Client: The target is the carbohydrate diacid transcriptional activator CdaR, from Eubacteriales.

Target sequence: MKENVTFYRDLVVDHMLICYKREVDLQRLIPEKVDYLYRLDEEKKLDFVHTLFCYADHGFDMSETAKVLHIHYNTLKYRITRIQELTGFNLHVPGRCAELLIIKRILLLLGRPID

Starting minibinder sequence: NSEENYDRFIMRFLPVVLLFLDGLLSEDEVFERLQELAKKYGIPEEEAEKRYDRMLEIIDEHRKRR

Predicted complex (target, then binder):
Amino acid sequence: MKENVTFYRDLVVDHMLICYKREVDLQRLIPEKVDYLYRLDEEKKLDFVHTLFCYADHGFDMSETAKVLHIHYNTLKYRITRIQELTGFNLHVPGRCAELLIIKRILLLLGRPID
Amino acid sequence: NSEENYDRFIMRFLPVVLLFLDGLLSEDEVFERLQELAKKYGIPEEEAEKRYDRMLEIIDEHRKRR
Repeated sequence: MKENVTFYRDLVVDHMLICYKREVDLQRLIPEKVDYLYRLDEEKKLDFVHTLFCYADHGFDMSETAKVLHIHYNTLKYRITRIQELTGFNLHVPGRCAELLIIKRILLLLGRPID
Repeated sequence: NSEENYDRFIMRFLPVVLLFLDGLLSEDEVFERLQELAKKYGIPEEEAEKRYDRMLEIIDEHRKRR
């Protein structure tokens, strides 16, 4: 069980972000394409933001993500493909998962819904 | 501009901290990546070193609470 390690990691990142908040506007750190996904989800009743960050939370494991989201594997595959097309993110490069987890912490500190 | 470069530096450094906390990078590797990022985004070496030291202080603070 890795709950303590994940929680500790989140506390460290949140602390660092709070320190940076004194120097930068955290909203400015959110990529515009993430904001675009929020608008698409609202406008078209989609679940792309939740899907993307759930995928990152599970280390880009398709099977585990689909199970957690309660959707079919092929549905998740379609969503991930569309997210990449819409955002221009290549999700399967070194460091991308960690980058998304940082973005997630920023979104939570800003009070933005993810689920 | 320099504000955008600083933002990019922060957003590229924080994932490195996650890798460090997961045990995937050593302190030396974190420092090397920080210096590379500072050079790439035009961040003064002194500022980058200050950020590294601050990261270690924050990590130590949370380890002591465990």

Consultant: All structures here are computed, and each change in binding reflects how a structure prediction model rates that variant's interface, not a measurement.

Client: The first mutant carries I59V and R63A. In the binder's third helix, I59 grazes the target's Y8 and V12, while R63 lies against Y8 and hydrogen-bonds to it. What happens?

Consultant: It ranks worse than the starting sequence, which remains the parent. A63 loses Y8, and V59 only brushes V12. Binder E3 gains a salt bridge to target R28, but P15 and L18 lose some packing. Giving up the Y8 contact may contribute, though the two mutations cannot be separated.

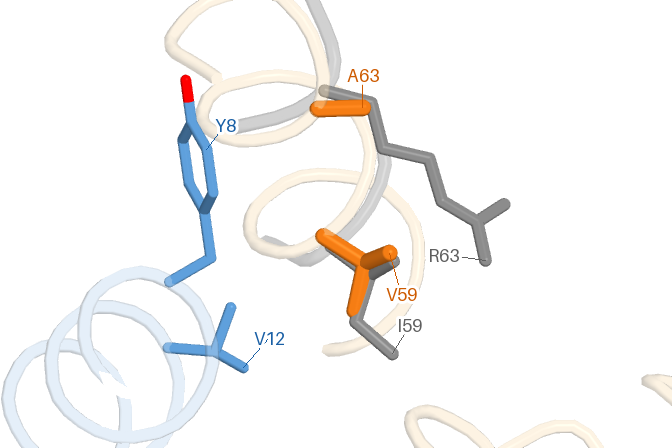
I59V and R63A beside target Y8 and V12, with old side chains in gray, new ones in orange and target residues in blue. Only one of the repeated predictions is pictured each time, with dashes for its possible hydrogen bonds; the text follows the consensus of the predictions, so the two can differ.

Client: What about E45R with H62Y, both in the third helix? E45 has no lasting target contact, while H62 nestles against the target's Y8, L11 and V12 and hydrogen-bonds to its H15.

Consultant: Predicted affinity falls sharply, and the model cannot place the binder reliably. Tyrosine may be too large for the histidine's site, although the charge reversal at 45 could also matter.

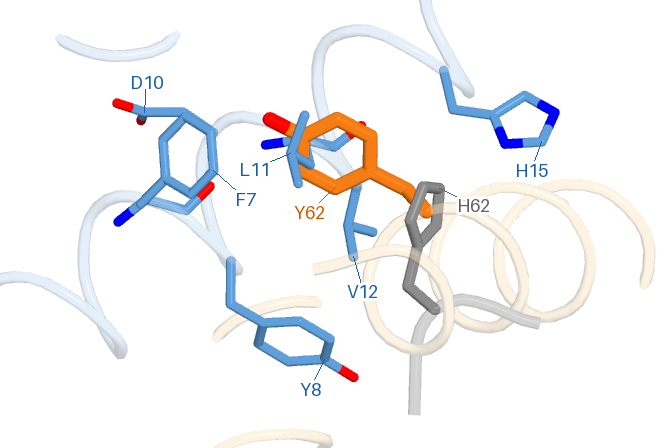
H62Y laid onto the parent's pose, near target Y8, L11, V12 and H15.

Client: And E61I alone? That third-helix glutamate just skims the target's H15.

Consultant: This mutant scores above the parent sequence and replaces it. I61 only skims H15 too, so the contacts do not explain the gain.

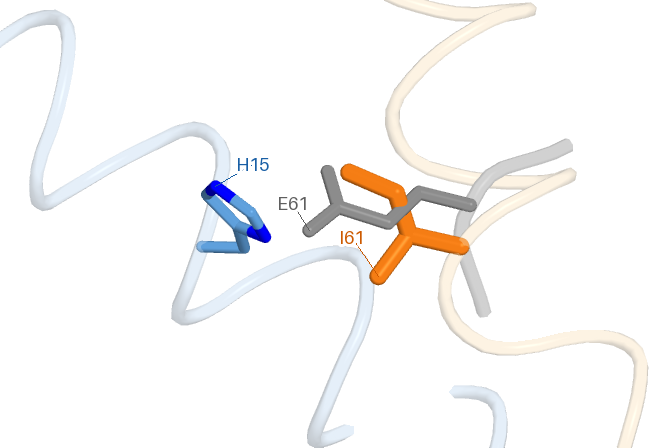
E61I beside target H15.

Client: Next come D7E and I59A. In the first helix, D7 forms a salt bridge with target R28 and touches L29. I59 now rests on target V12.

Consultant: Predicted affinity rises, and both mutations join E61I in the parent sequence. E7 keeps the salt bridge and the L29 contact and also lies along R28, plausibly thanks to its extra methylene. A59 makes a backbone hydrogen bond to target Y8, perhaps because a small side chain allows a closer approach. Either could supply the gain.

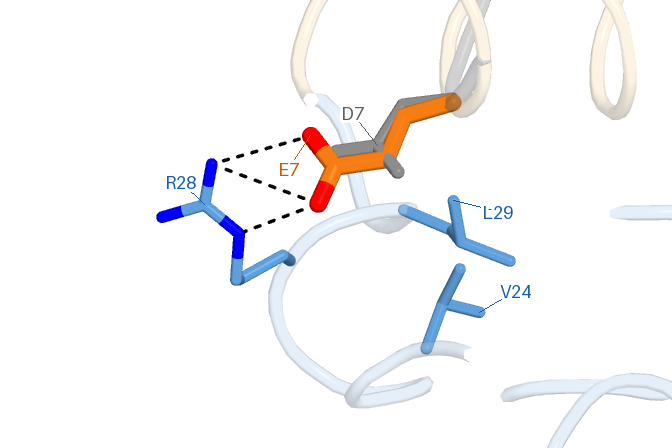
D7E with target V24, R28 and L29.

Client: How do L19R and L21F fare in the first helix? L19 has no regular partner on the target, and L21 sits against its Y8, R9 and V12.

Consultant: They rank far worse. F21 meets the same residues and R19 finds no partner, while binder E7 and F13 pick up target V24 and M16, respectively. A crowded ring or an ill-placed charge is conceivable, but the contacts show no clear cause.

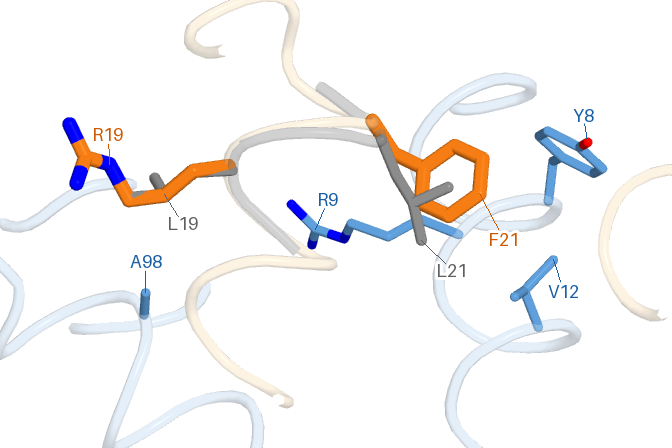
L21F and L19R with target Y8, R9, V12 and A98.

Client: What does L18P do? This leucine in the first helix fits among the target's R9, A98, L101 and I102.

Consultant: The mutant scores far below the parent sequence, with no dependable binding arrangement. Proline lacks the backbone NH that a helix needs, so it probably distorts the helix as well as removing a central hydrophobic side chain.

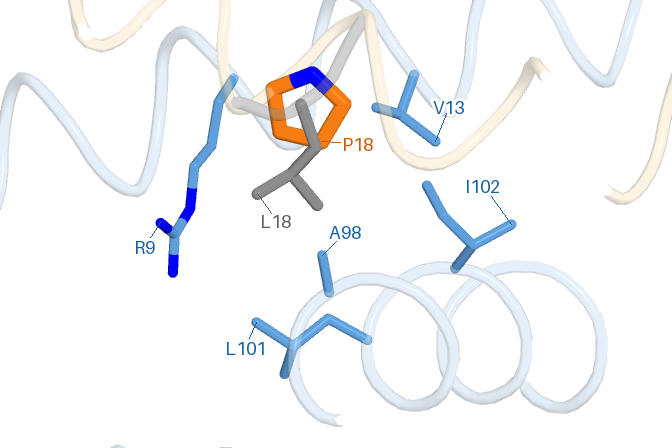
L18P overlaid on the parent's pose, among target R9, V13, A98, L101 and I102.

Client: Now Y52F and I58V, in the third helix. Y52 makes no consistent target contact, and I58 leans on the target's V12, H15 and M16.

Consultant: Predicted affinity drops steeply. V58 keeps the same partners and F52 gains none, so the interface offers little explanation. The lost tyrosine hydroxyl might matter within the binder's own fold.

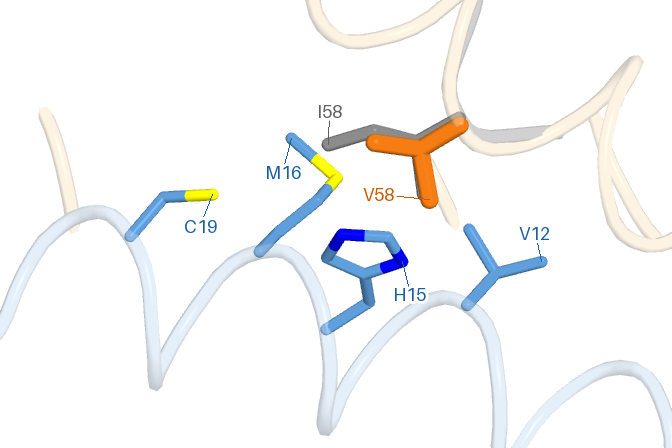
I58V with target V12, H15, M16 and C19.

Client: And R66N? That arginine, at the binder's tail, rests against target Y8.

Consultant: The ranking is about level, and the parent sequence stays. N66 lets go of Y8, which suggests that this terminal contact adds little.

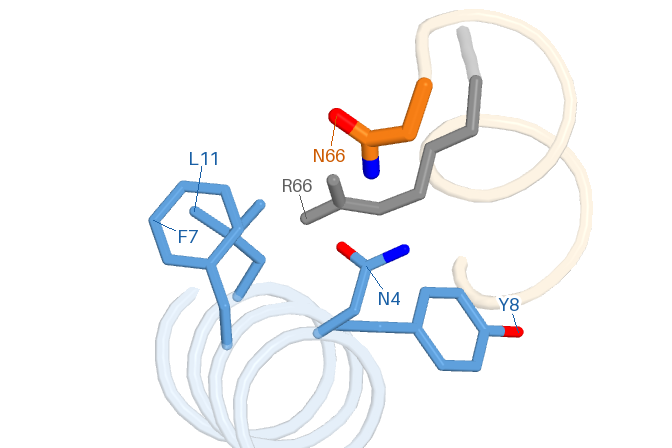
R66N near target N4, F7, Y8 and L11.

Client: Suppose I58V comes with L21A. In the parent, L21 touches target Y8, R9 and V12, and I58 touches V12, H15 and M16.

Consultant: Predicted affinity is essentially unchanged, so neither is kept. Both smaller residues retain their partners, though binder L14 loses target M16. Position 21 apparently needs little bulk. Since V58 is tolerated here, Y52F becomes the likelier cause of the earlier drop, unless L21A is compensating.

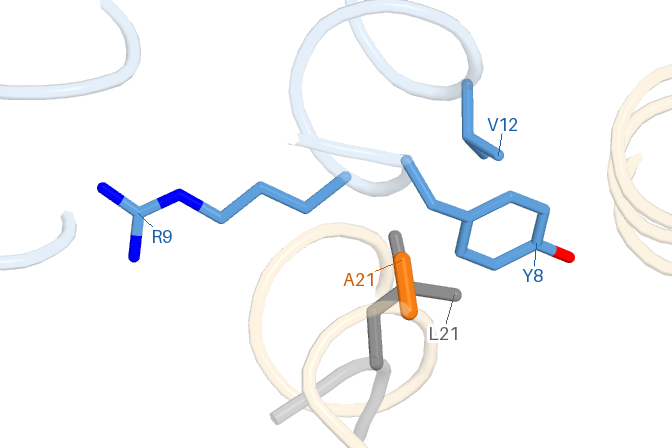
L21A beside target Y8, R9 and V12.

Client: What about I10M with R66Q? I10, in the first helix, lies against the target's Y20 and V24, and R66 against its Y8.

Consultant: That pair ranks worse. M10 keeps Y20 but loses V24, Q66 still touches Y8, and binder F13 settles onto target M16. Because position 66 tolerates asparagine, I suspect the methionine, which may fill this hydrophobic spot less well than branched isoleucine.

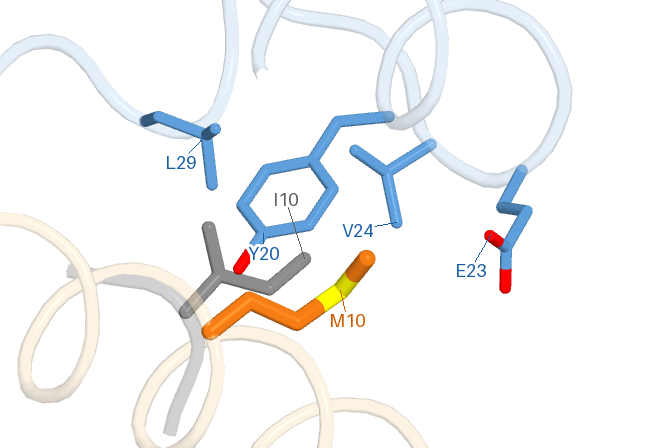
I10M with target Y20, E23, V24 and L29.

Client: Then L18F and A59F. L18 contacts target R9, A98, L101 and I102, and A59 has its backbone hydrogen bond to target Y8.

Consultant: The result is a large fall in predicted affinity. F18 trades A98 for V13, while F59 keeps the hydrogen bond and adds packing against Y8. The rings may be too bulky for the helices to sit comfortably, but neither is tested alone.

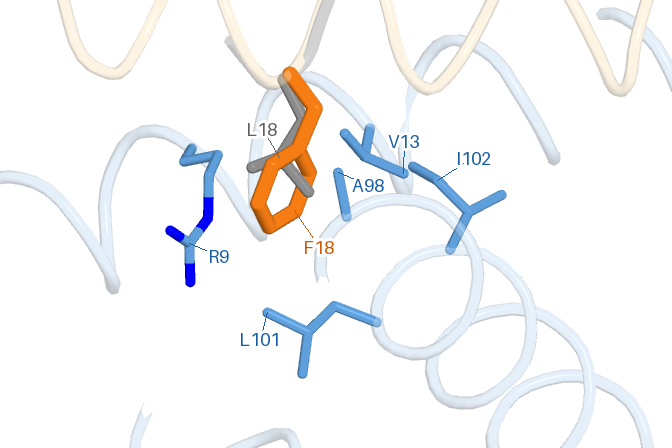
L18F among target R9, V13, A98, L101 and I102.

Client: How about F13M with M55L? F13, in the first helix, lightly touches target M16 and Y20. M55, in the third, presses on M16.

Consultant: This mutant ranks far below the parent sequence, and its position on the target is uncertain. Both mutations reshape the surface facing M16, so they may spoil that fit or the packing between the binder's helices.

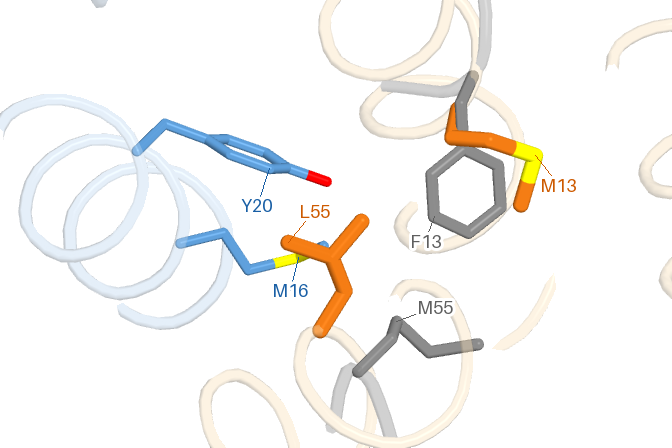
M55L and F13M superimposed on the parent's pose, beside target M16 and Y20.

Client: And F13P with I61H? F13 has those light contacts with target M16 and Y20, and I61 brushes target H15.

Consultant: It scores far lower, and no trustworthy complex emerges. Proline probably disrupts the first helix, though H61 may contribute. Both mutants lacking F13 fare badly, hinting that its ring matters, but each carries a second mutation.

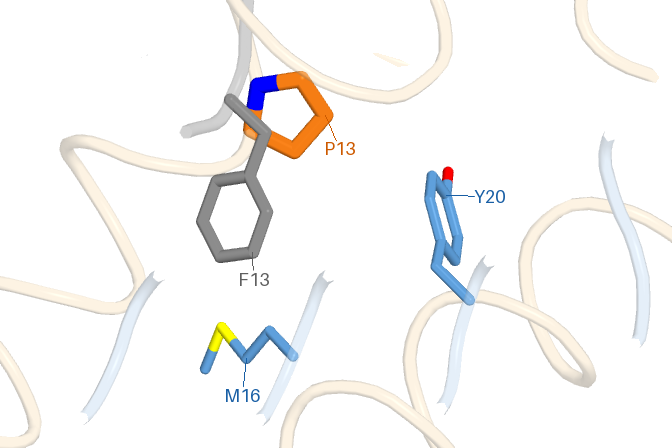
F13P near target M16 and Y20.

Client: What of E4Q and L19V, in the first helix? E4 only grazes target R28, and L19 makes no steady contact.

Consultant: Predicted affinity falls a long way, although Q4 still grazes R28 and V19 remains unengaged. The contacts do not account for it. Weaker attraction to R28 and valine's poorer helix-forming tendency are both possibilities.

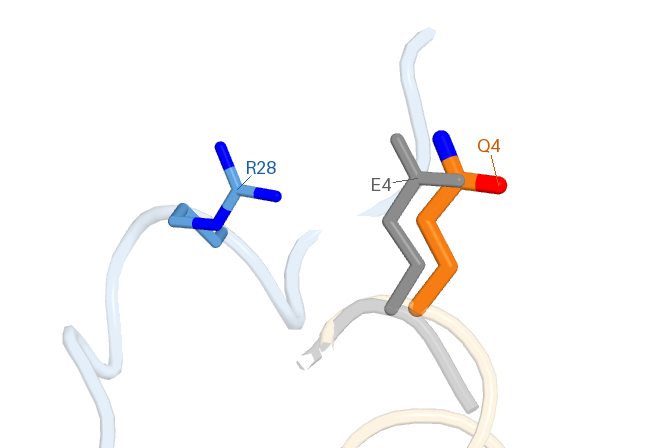
E4Q beside target R28.

Client: Next are V17L and A59I. V17, in the first helix, sits against target M16, and A59 hydrogen-bonds to target Y8 through its backbone.

Consultant: Together they rank much worse. L17 shifts from M16 to V12, and I59 loses the hydrogen bond, only skimming Y8 and V12. Isoleucine is the starting residue at 59, so this may undo an earlier gain, with the larger L17 possibly adding strain.

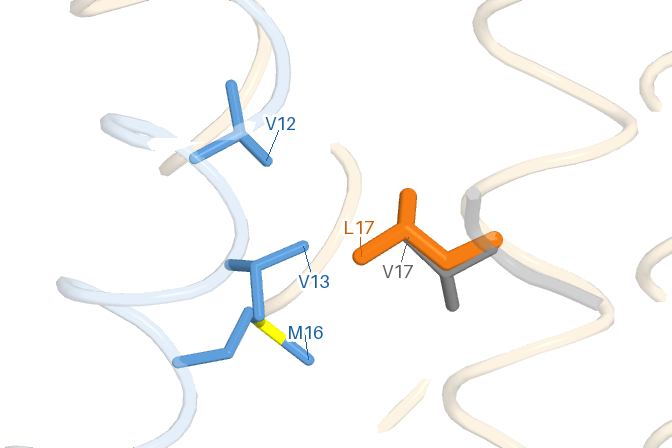
V17L with target V12, V13 and M16.

Client: What does R54A do? This third-helix arginine makes glancing contact with target H15 and C19.

Consultant: It scores on a par with the parent sequence, which is retained. A54 has no persistent contact, so the arginine seems dispensable in this background.

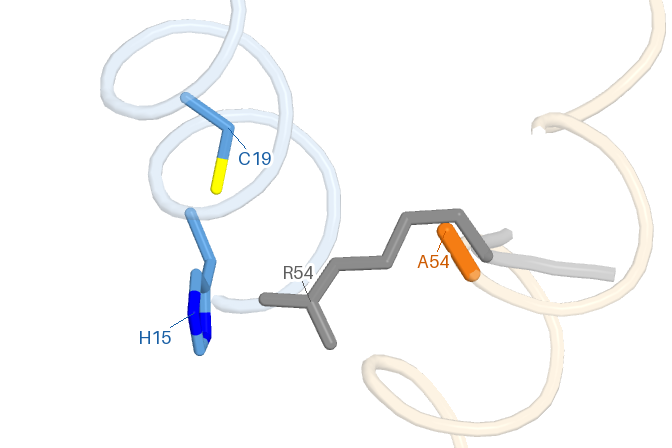
R54A near target H15 and C19.

Client: And L19Y with R51Q? L19 has no stable target partner. R51, in the third helix, lies against target Y20 and forms a salt bridge with E23.

Consultant: Predicted affinity rises, making this the new parent sequence. Y19 reaches target A98, and Q51 stays against Y20 while adding a hydrogen bond to it. Binder R54 takes over the salt bridge to E23 and rests on C19, and F13 settles against M16. Added packing and rearranged polar contacts could both help, so neither mutation gets sole credit.

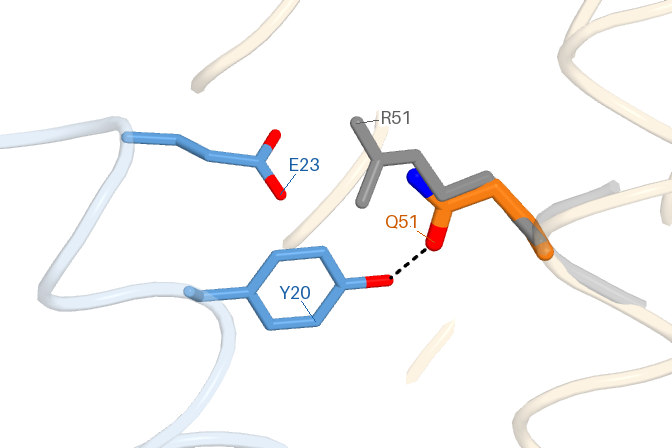
R51Q with target Y20 and E23.

Client: Which design is best overall?

Consultant: That one, carrying D7E, L19Y, R51Q, I59A and E61I. It ranks far better than the starting sequence, and its predicted interface is confident.

Final sequence: NSEENYERFIMRFLPVVLYFLDGLLSEDEVFERLQELAKKYGIPEEEAEKQYDRMLEIADIHRKRR

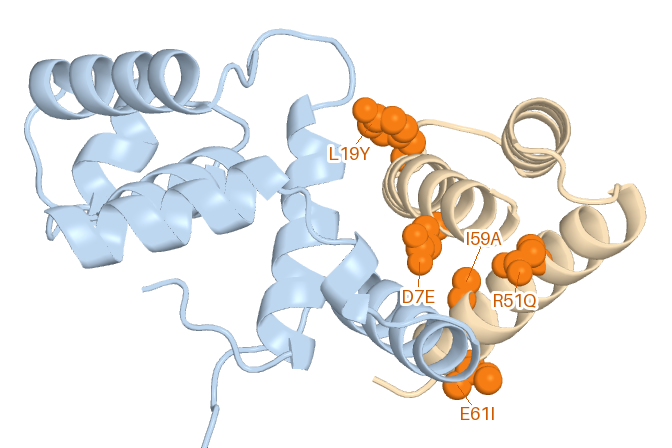
The whole final complex, with the target in pale blue, the binder in pale orange and side chains that differ from the start as orange spheres.

Client: So what does this target want from a binder?

Consultant: The predictions favor an unbroken first helix with aliphatic side chains at 10, 11, 14, 17 and 18, covering the target's M16, L17, Y20, V24, L29, L101, I102 and I106. Binder F13 and M55 flank target M16, while I58 and H62 meet the patch around target V12 and H15.

Around that core, they favor acids at binder 7 and 22 for target R28 and R9, and hydrogen bonds from binder Y6 to target E23, Q51 to Y20 and H62 to H15. R54 offers E23 a positive partner. The best design also has tyrosine at 19, isoleucine at 61 and a small alanine at 59, with R63 still against target Y8. Position 66 looks forgiving, and smaller residues at 21 and 58 are tolerated together.

The predictions argue against new prolines in the first helix. More tentatively, since these mutations come in pairs, they disfavor bulkier residues at 17, 18, 21, 59 and 62, and replacing I10, F13 or Y52. Keeping or adding contacts does not by itself raise predicted affinity, and apparently conservative changes can accompany large losses.